The target is a GIY-YIG nuclease family protein from Bacteroidota.

Target sequence: MEHYYVYIIQSEVDGSFYKGFTTDYLKRLAAHNAGLFTYTSRKIPWKLVYVEELPSTKEALQKEWM

Starting binder sequence: MSKEIIEKLEDLQDELVKKEQKKADKKGLSKEEAAIVADDAALKKLIKKGAEISPEIAEFLKKVRKASKKLDPIILKIAKEQNQ

In silico complex, binder last:
């Protein structure tokens, strides 16, 4: 089952926020902090301040069966 | 939808946000407003690109955009709680 997340990270340098979506928020945070993306690489380090899992289509179907 | 497609969409979203963030910076928006505006503008463009690929991708991205917009009050709350 694939899980999807929306997340907020905040720069420890200047307090800037960045929103994204991902299947693996720890891996994505590490990628931002590794400098893989031009915008966020200028404000490393980033911290995860919020994450929320999206409902999946499978979860909706499972609810119907209950 | 495969994990590989989702990962490609993640990367493309980050590229689009870069462009929208530059626009927001030129407007002098606050750091919280710039993040809100740039993400939404980038997702709107990503949805249009996804629709060119398949309706399933576009529908997924619309769900992402809806969920991402619910985070906007959270950004504002965090910024307020961190009031210097």
């Amino acid at each position: 089952m694939e899980h999807y997340y929306v997340y907020i990270i905040q720069s420890e340098v200047d307090g800037s926020f960045y929103k994204g979506f991902t299947t693996d928020y720890l891996k994505r945070l590490a990628a931002h902090n590794a400098g893989l993306f031009t915008y966020t690489s200028r404000k490393i380090p980033w911290k995860l301040v919020y994450v929320e899992e999206l409902p999946s289509t499978k979860e909706a179907l499972q609810k119907e069966w209950m | 939808m495969s994990k590989e497609i989702i990962e490609k969409l993640e990367d493309l979203q980050d590229e689009l946000v870069k462009k929208e963030q530059k626009k927001a910076d030129k407007k002098g928006l606050s750091k919280e407003e710039a993040a809100i505006v740039a993400d939404d503008a980038a997702l709107k463009k990503l949805i249009k690109k996804g629709a060119e690929i398949s309706p399933e991708i576009a529908e997924f991205l619309k769900k992402v955009r809806k969920a991402s917009k619910k985070l906007d009050p959270i950004i504002l709350k965090i910024a307020k709680e961190q009031n210097q």

Every structure and outcome here is a computed prediction, not a laboratory measurement.

## Mutant 1

Binder Q13 rests against target F21, and binder A35 against target F17. Suppose we introduce Q13->Y + A35->M: what happens to binding?

Predicted binding stays put, so the starting design remains the incumbent. Y13 keeps target F21, adds Y18 and hydrogen-bonds to the K19 backbone, while M35 trades target F17 for K19. Contacts lost elsewhere may offset the gains.

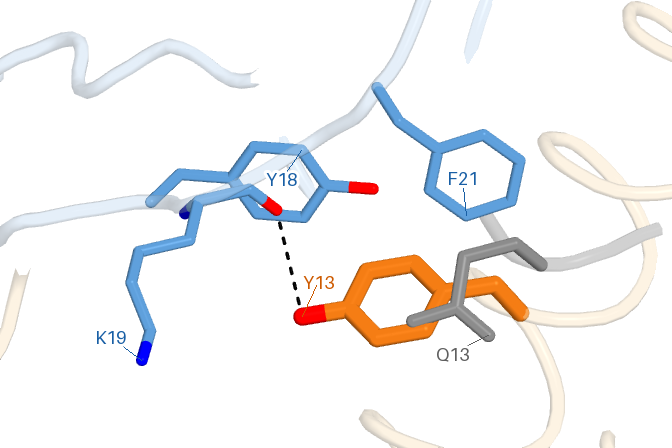
Q13->Y, with the old side chain in gray, the new one in orange, and target Y18, K19 and F21 in blue. Throughout, dashed lines are the polar contacts of just the one model drawn; some don't hold up in repeat predictions, and the text doesn't count them.

## Mutant 2

Binder Q13 touches target F21. Binder D14 hydrogen-bonds to target Y18, touches F37 and forms a salt bridge with R28, while binder K31 lies against target G15 and S16. Would one expect Q13->H + D14->L + K31->P to bind less well than the incumbent?

No, better binding is expected, and this becomes the incumbent. H13 adds a hydrogen bond to target Y18, L14 nestles among target Y18, H32 and F37, and P31 makes no lasting contact. Leucine plausibly suits that aromatic patch better than a charged group, though no swap is tested alone.

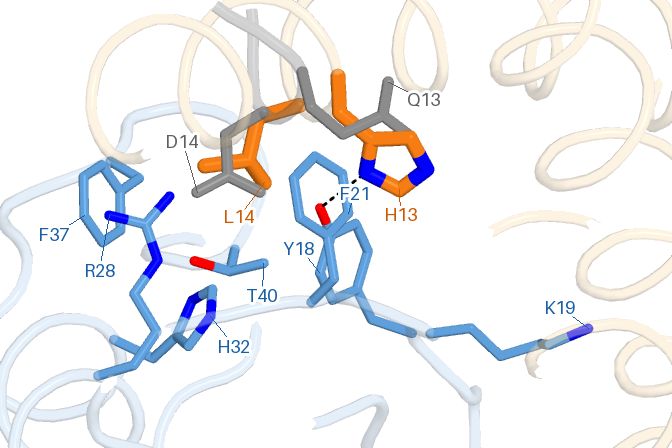
D14->L and Q13->H beside target Y18, F21, R28, H32 and F37.

## Mutant 3

Binder Q21 and Q82 hydrogen-bond to target Y39 and Q10 respectively, and binder I75 touches target I8, F17 and K19. What happens if we go with Q21->I + I75->N + Q82->Y?

Modelled binding is roughly unchanged, and the incumbent stays. Both hydrogen bonds go: I21 simply leans on target Y39, and Y82 moves to target D14 and G15. N75 loses target I8. The new packing may balance these losses.

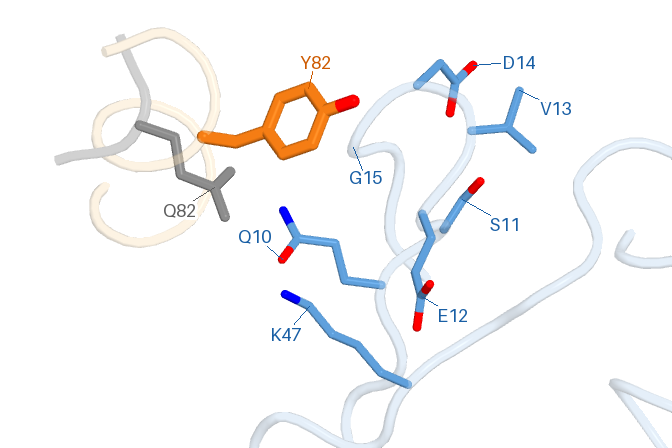
Q82->Y near target Q10, D14 and G15.

## Mutant 4

Binder D11 forms a salt bridge with target R28, and binder V64, in helix 3, touches target F21. Does D11->N + V64->M undermine what the incumbent does well?

No, it keeps pace in the prediction, but is not adopted. N11 holds target R28 through a hydrogen bond, and M64 reaches target L54 as well as F21. A charge at binder position 11 seems dispensable.

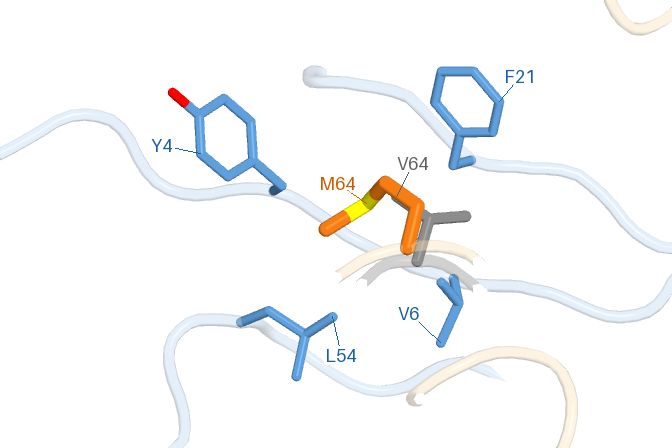
V64->M near target Y4, V6, F21 and L54.

## Mutant 5

In helix 1, binder L9 touches target F21, and binder D11 pairs with target R28. Is binding lower or higher after L9->I + D11->N?

Neither: it is computed to be essentially the same, and the incumbent stands. I9 still meets target F21, and N11 again hydrogen-bonds to target R28. These conservative swaps appear to preserve each residue's role.

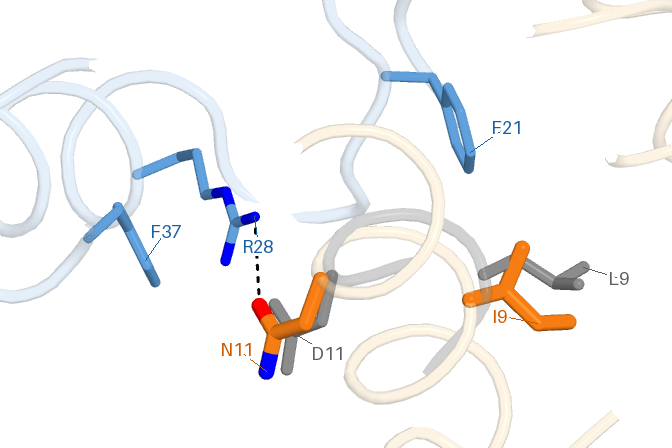
D11->N and L9->I with target F21, R28 and F37.

## Mutant 6

Binder I6 sits against target Y4 and T23, and binder K18 against target Y39. If we introduce I6->V + K18->A, how does binding respond?

Predicted binding increases, making this the incumbent. V6 touches target F21 and T22 as well as Y4 and T23, while A18 retains target Y39. The backbone of binder M1 gains a hydrogen bond to target Y4. Smaller side chains may let helix 1 settle more snugly.

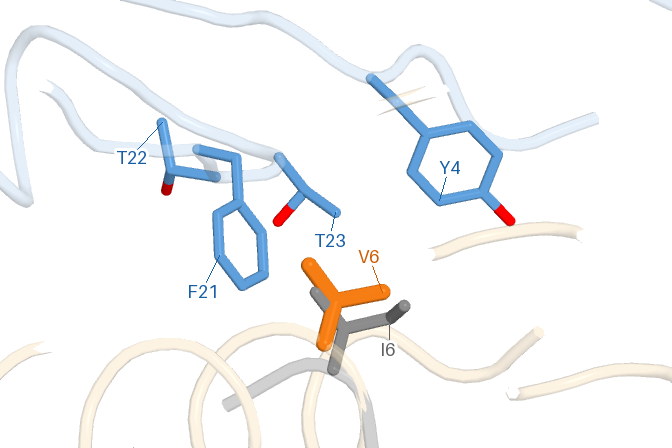
I6->V among target Y4, F21, T22 and T23.

## Mutant 7

Binder A18 touches target Y39, and binder L71, in helix 3, covers target V6, I8 and Y50. Would one anticipate weaker binding from A18->G + L71->H?

Yes, weaker binding is predicted, so the swaps are dropped. G18 only grazes target Y39. H71 gains a hydrogen bond to target E52 but loses I8. A polar ring may suit this hydrophobic patch poorly, and glycine may also loosen helix 1.

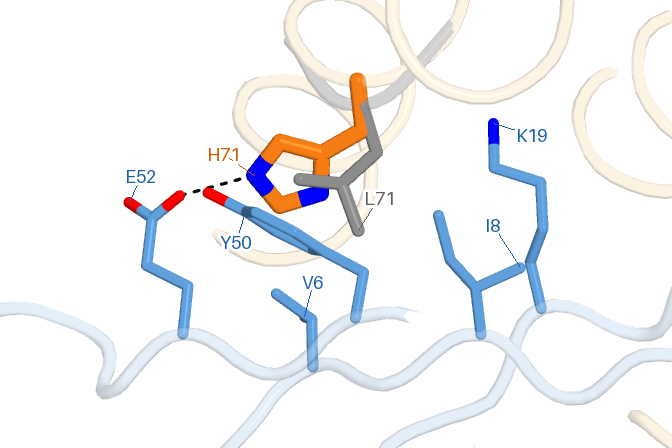
L71->H beside target V6, I8, Y50 and E52.

## Mutant 8

Binder Q21 touches and hydrogen-bonds to target Y39, while binder K49, in helix 2, has no stable target contact. What does Q21->V + K49->I do to binding?

It improves in the model, and this mutant becomes the incumbent. V21 lies against target Y39 without the hydrogen bond, and I49 remains off the interface. A compact nonpolar group may suit the tyrosine ring, but the contacts do not explain the gain.

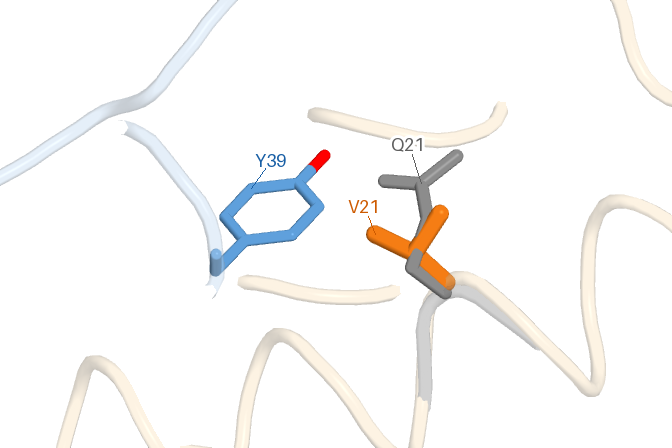
Q21->V next to target Y39.

## Mutant 9

Binder L9 touches target F21, binder K63 skims target L54 and T57, and binder S68 hydrogen-bonds to target K19 through both side chain and backbone. Does L9->V + K63->Y + S68->A undercut the incumbent's strengths?

Yes, predicted binding weakens, and the incumbent stays. V9 keeps target F21 and Y63 settles against target L54 and P55, but A68 retains only the backbone bond. Losing the serine hydroxyl is one plausible cause; the other swaps could contribute.

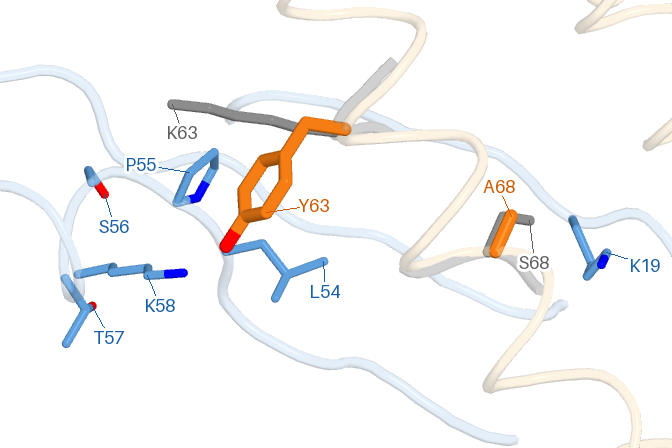
K63->Y and S68->A near target K19, L54, P55 and T57.

## Mutant 10

The backbone of binder M1 hydrogen-bonds to target Y4, and binder F60, in helix 3, lies against target Y4 and F21. Is binding higher or lower after M1->E + F60->A?

Far lower, by prediction, so neither swap is kept. E1 has no steady partner, and A60 touches target L61 instead of the two rings. Binder V6 also loses target F21 and T22. Removing the large phenyl group probably disturbs the packing, although its effect is not isolated.

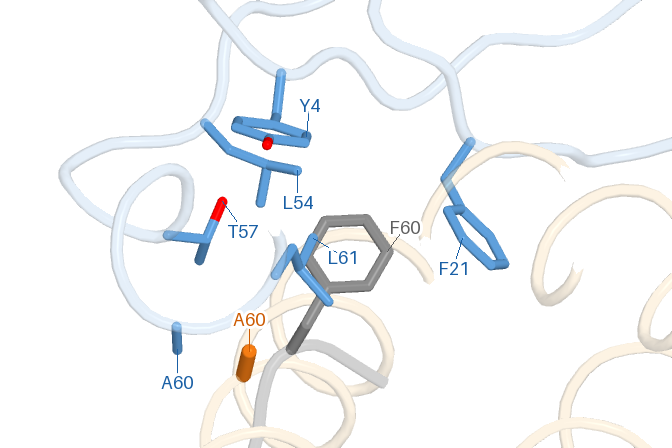
F60->A with target Y4, F21 and L61.

## Mutant 11

Binder E10 hydrogen-bonds to target Y7, Y18 and the F21 backbone, and binder E10 and D11 both form salt bridges with target R28. Binder L14 touches target Y18, H32 and F37. Suppose we make E10->K + D11->E + L14->F: what happens to binding?

Predicted binding falls sharply, and the incumbent holds. K10 trades the glutamate's hydrogen bonds for one to target T22 and brings a positive charge near R28. E11 disengages, while F14 extends to target Y39 and T40. Repulsion and lost salt bridges are likely costs, and the bulkier F14 may be another.

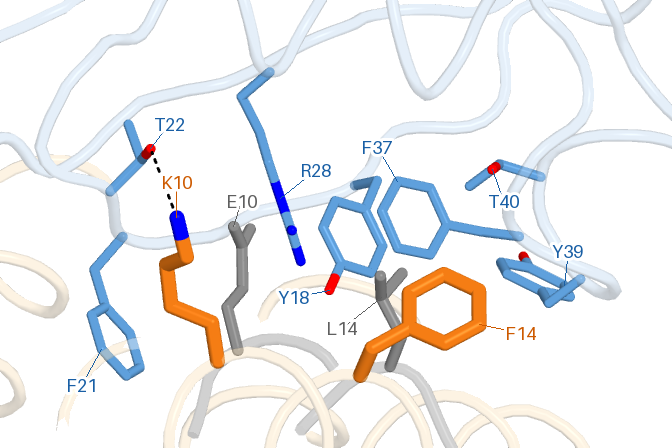
E10->K and L14->F among target Y18, T22, R28, F37 and Y39.

## Mutant 12

Binder H13 hydrogen-bonds to target Y18 and touches F21, while binder A18 touches target Y39. Should H13->Q + A18->K, which restores two starting residues, bind less well than the incumbent?

No, comparable binding is expected, and the incumbent is retained. Q13 keeps only target F21. K18 touches target Y39 and hydrogen-bonds to T38, but approaches the positive R42. Unless these effects cancel, the earlier gains probably owe more to the swaps that accompanied H13 and A18.

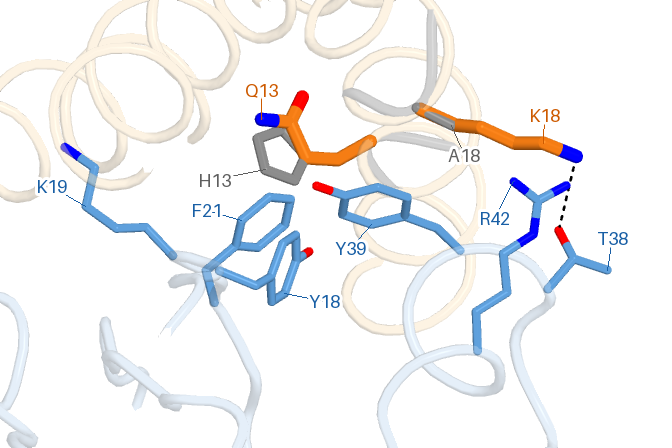
H13->Q and A18->K near target Y18, F21, T38, Y39 and R42.

## Mutant 13

Binder V6 fits among target Y4, F21, T22 and T23, and binder E10 bonds with target Y7, Y18, F21 and R28. What happens if we go with V6->Y + E10->S?

Modelled binding gets much weaker, and the mutant is set aside. Y6 touches only target Y4. S10 hydrogen-bonds to target R28 and the F21 backbone, but loses the salt bridge and both tyrosines. Y6 may be too large for its niche, or S10 too short.

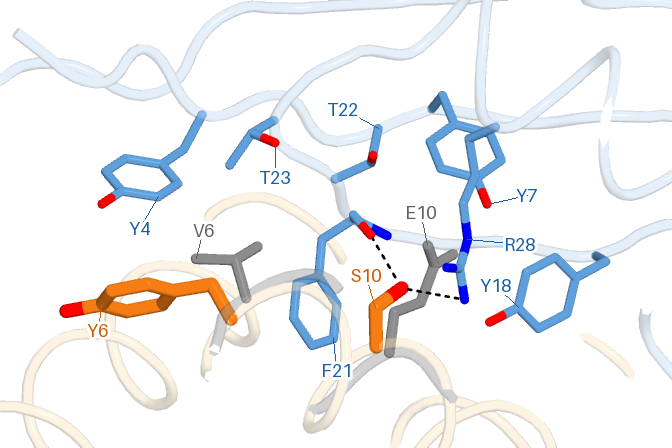
E10->S and V6->Y with target Y4, Y7, Y18, F21 and R28.

## Mutant 14

Binder E10 holds that same polar network, and binder D39, in helix 2, forms a salt bridge with target K19. Does E10->S + D39->A undermine the incumbent's hold on the target?

No, it is predicted to keep pace, though the incumbent stays. S10 bonds as in the previous mutant, A39 still touches target K19, and helix 3 gains contacts with target K19 and L54. Since serine is tolerated here, binder Y6 is the likelier cause of the previous drop.

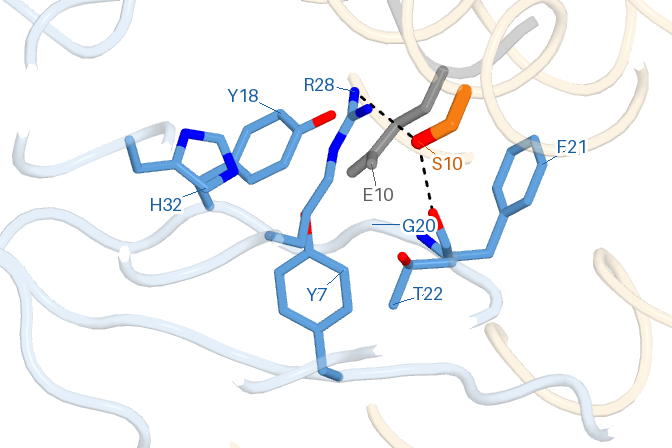
E10->S beside target Y7, Y18, F21 and R28.

## Mutant 15

Binder V6 contacts target Y4, F21, T22 and T23, while binder A18 and A35 touch target Y39 and F17 respectively. Is binding lower or higher after V6->L + A18->W + A35->Q?

Lower, as computed, so the incumbent remains. W18 adds target T38 and Q35 hydrogen-bonds to target Y39, but L6 loses target T22, and binder M1 and K3 lose their contacts. The added bulk may unseat the start of helix 1.

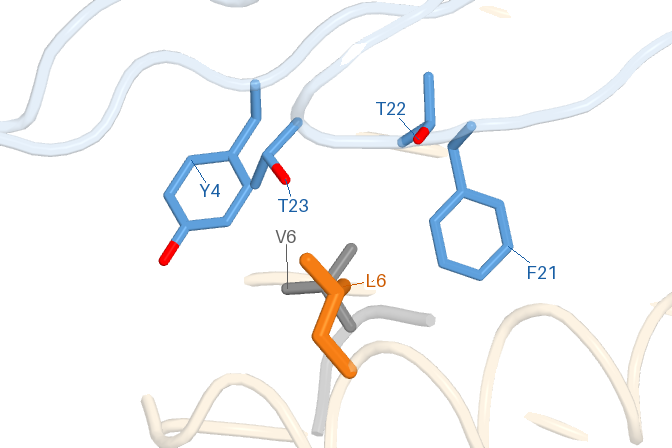
V6->L among target Y4, F21, T22 and T23.

## Mutant 16

Binder E7 hydrogen-bonds to target T22 and T23 and forms a salt bridge with R28. Binder L14 rests on target Y18, H32 and F37. If we introduce E7->D + L14->F, what becomes of binding?

Predicted binding drops steeply, and the swaps are discarded. D7 scarcely reaches the target, while F14 again spreads to target Y39 and T40. The shorter acid probably cannot sustain the polar network. However, both mutants carrying F14 fare badly, so crowding there remains possible.

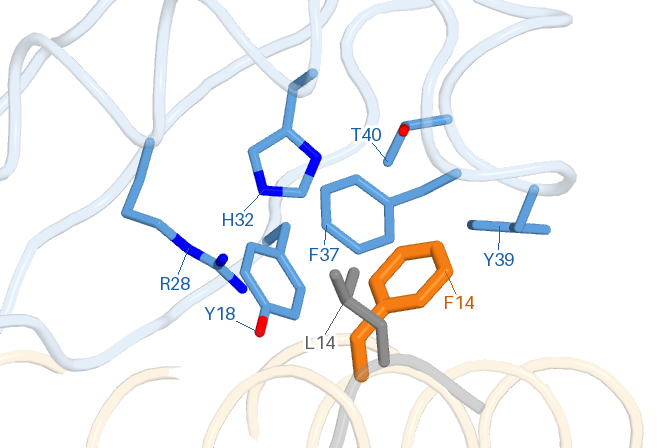
L14->F beside target Y18, H32, F37, Y39 and T40.

## What this target wants

The best design is mutant 8, predicted to bind far better than the start, with a confidently modelled interface. It carries I6->V + Q13->H + D14->L + K18->A + Q21->V + K31->P + K49->I.

Final binder sequence: MSKEIVEKLEDLHLELVAKEVKKADKKGLSPEEAAIVADDAALKKLIKIGAEISPEIAEFLKKVRKASKKLDPIILKIAKEQNQ

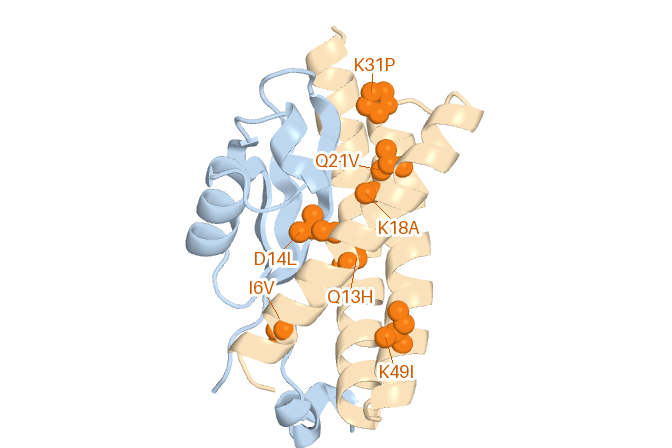
The final complex, with the target in pale blue, the binder in pale orange and the changed side chains as orange spheres.

Because the swaps come in groups, preferences at single positions are inferences. Along binder helix 1, the predictions favor compact nonpolar side chains: valine at 6 against target Y4 and F21, leucine at 14 in the aromatic patch around target F37, and valine at 21 against target Y39. They also favor glutamate at binder position 7, long enough to reach target T22, T23 and R28. Binder positions 10 and 11 accept acids or suitable neutral hydrogen-bonding groups.

In helix 3, the predictions favor keeping aromatic F60 against target Y4 and F21, the S68 hydroxyl beside target K19, and hydrophobic L71 over target V6, I8 and Y50. They argue against extra bulk at binder position 6 and perhaps 14, glycine at 18, a shorter acid at 7, and a positive charge at 10 facing target R28.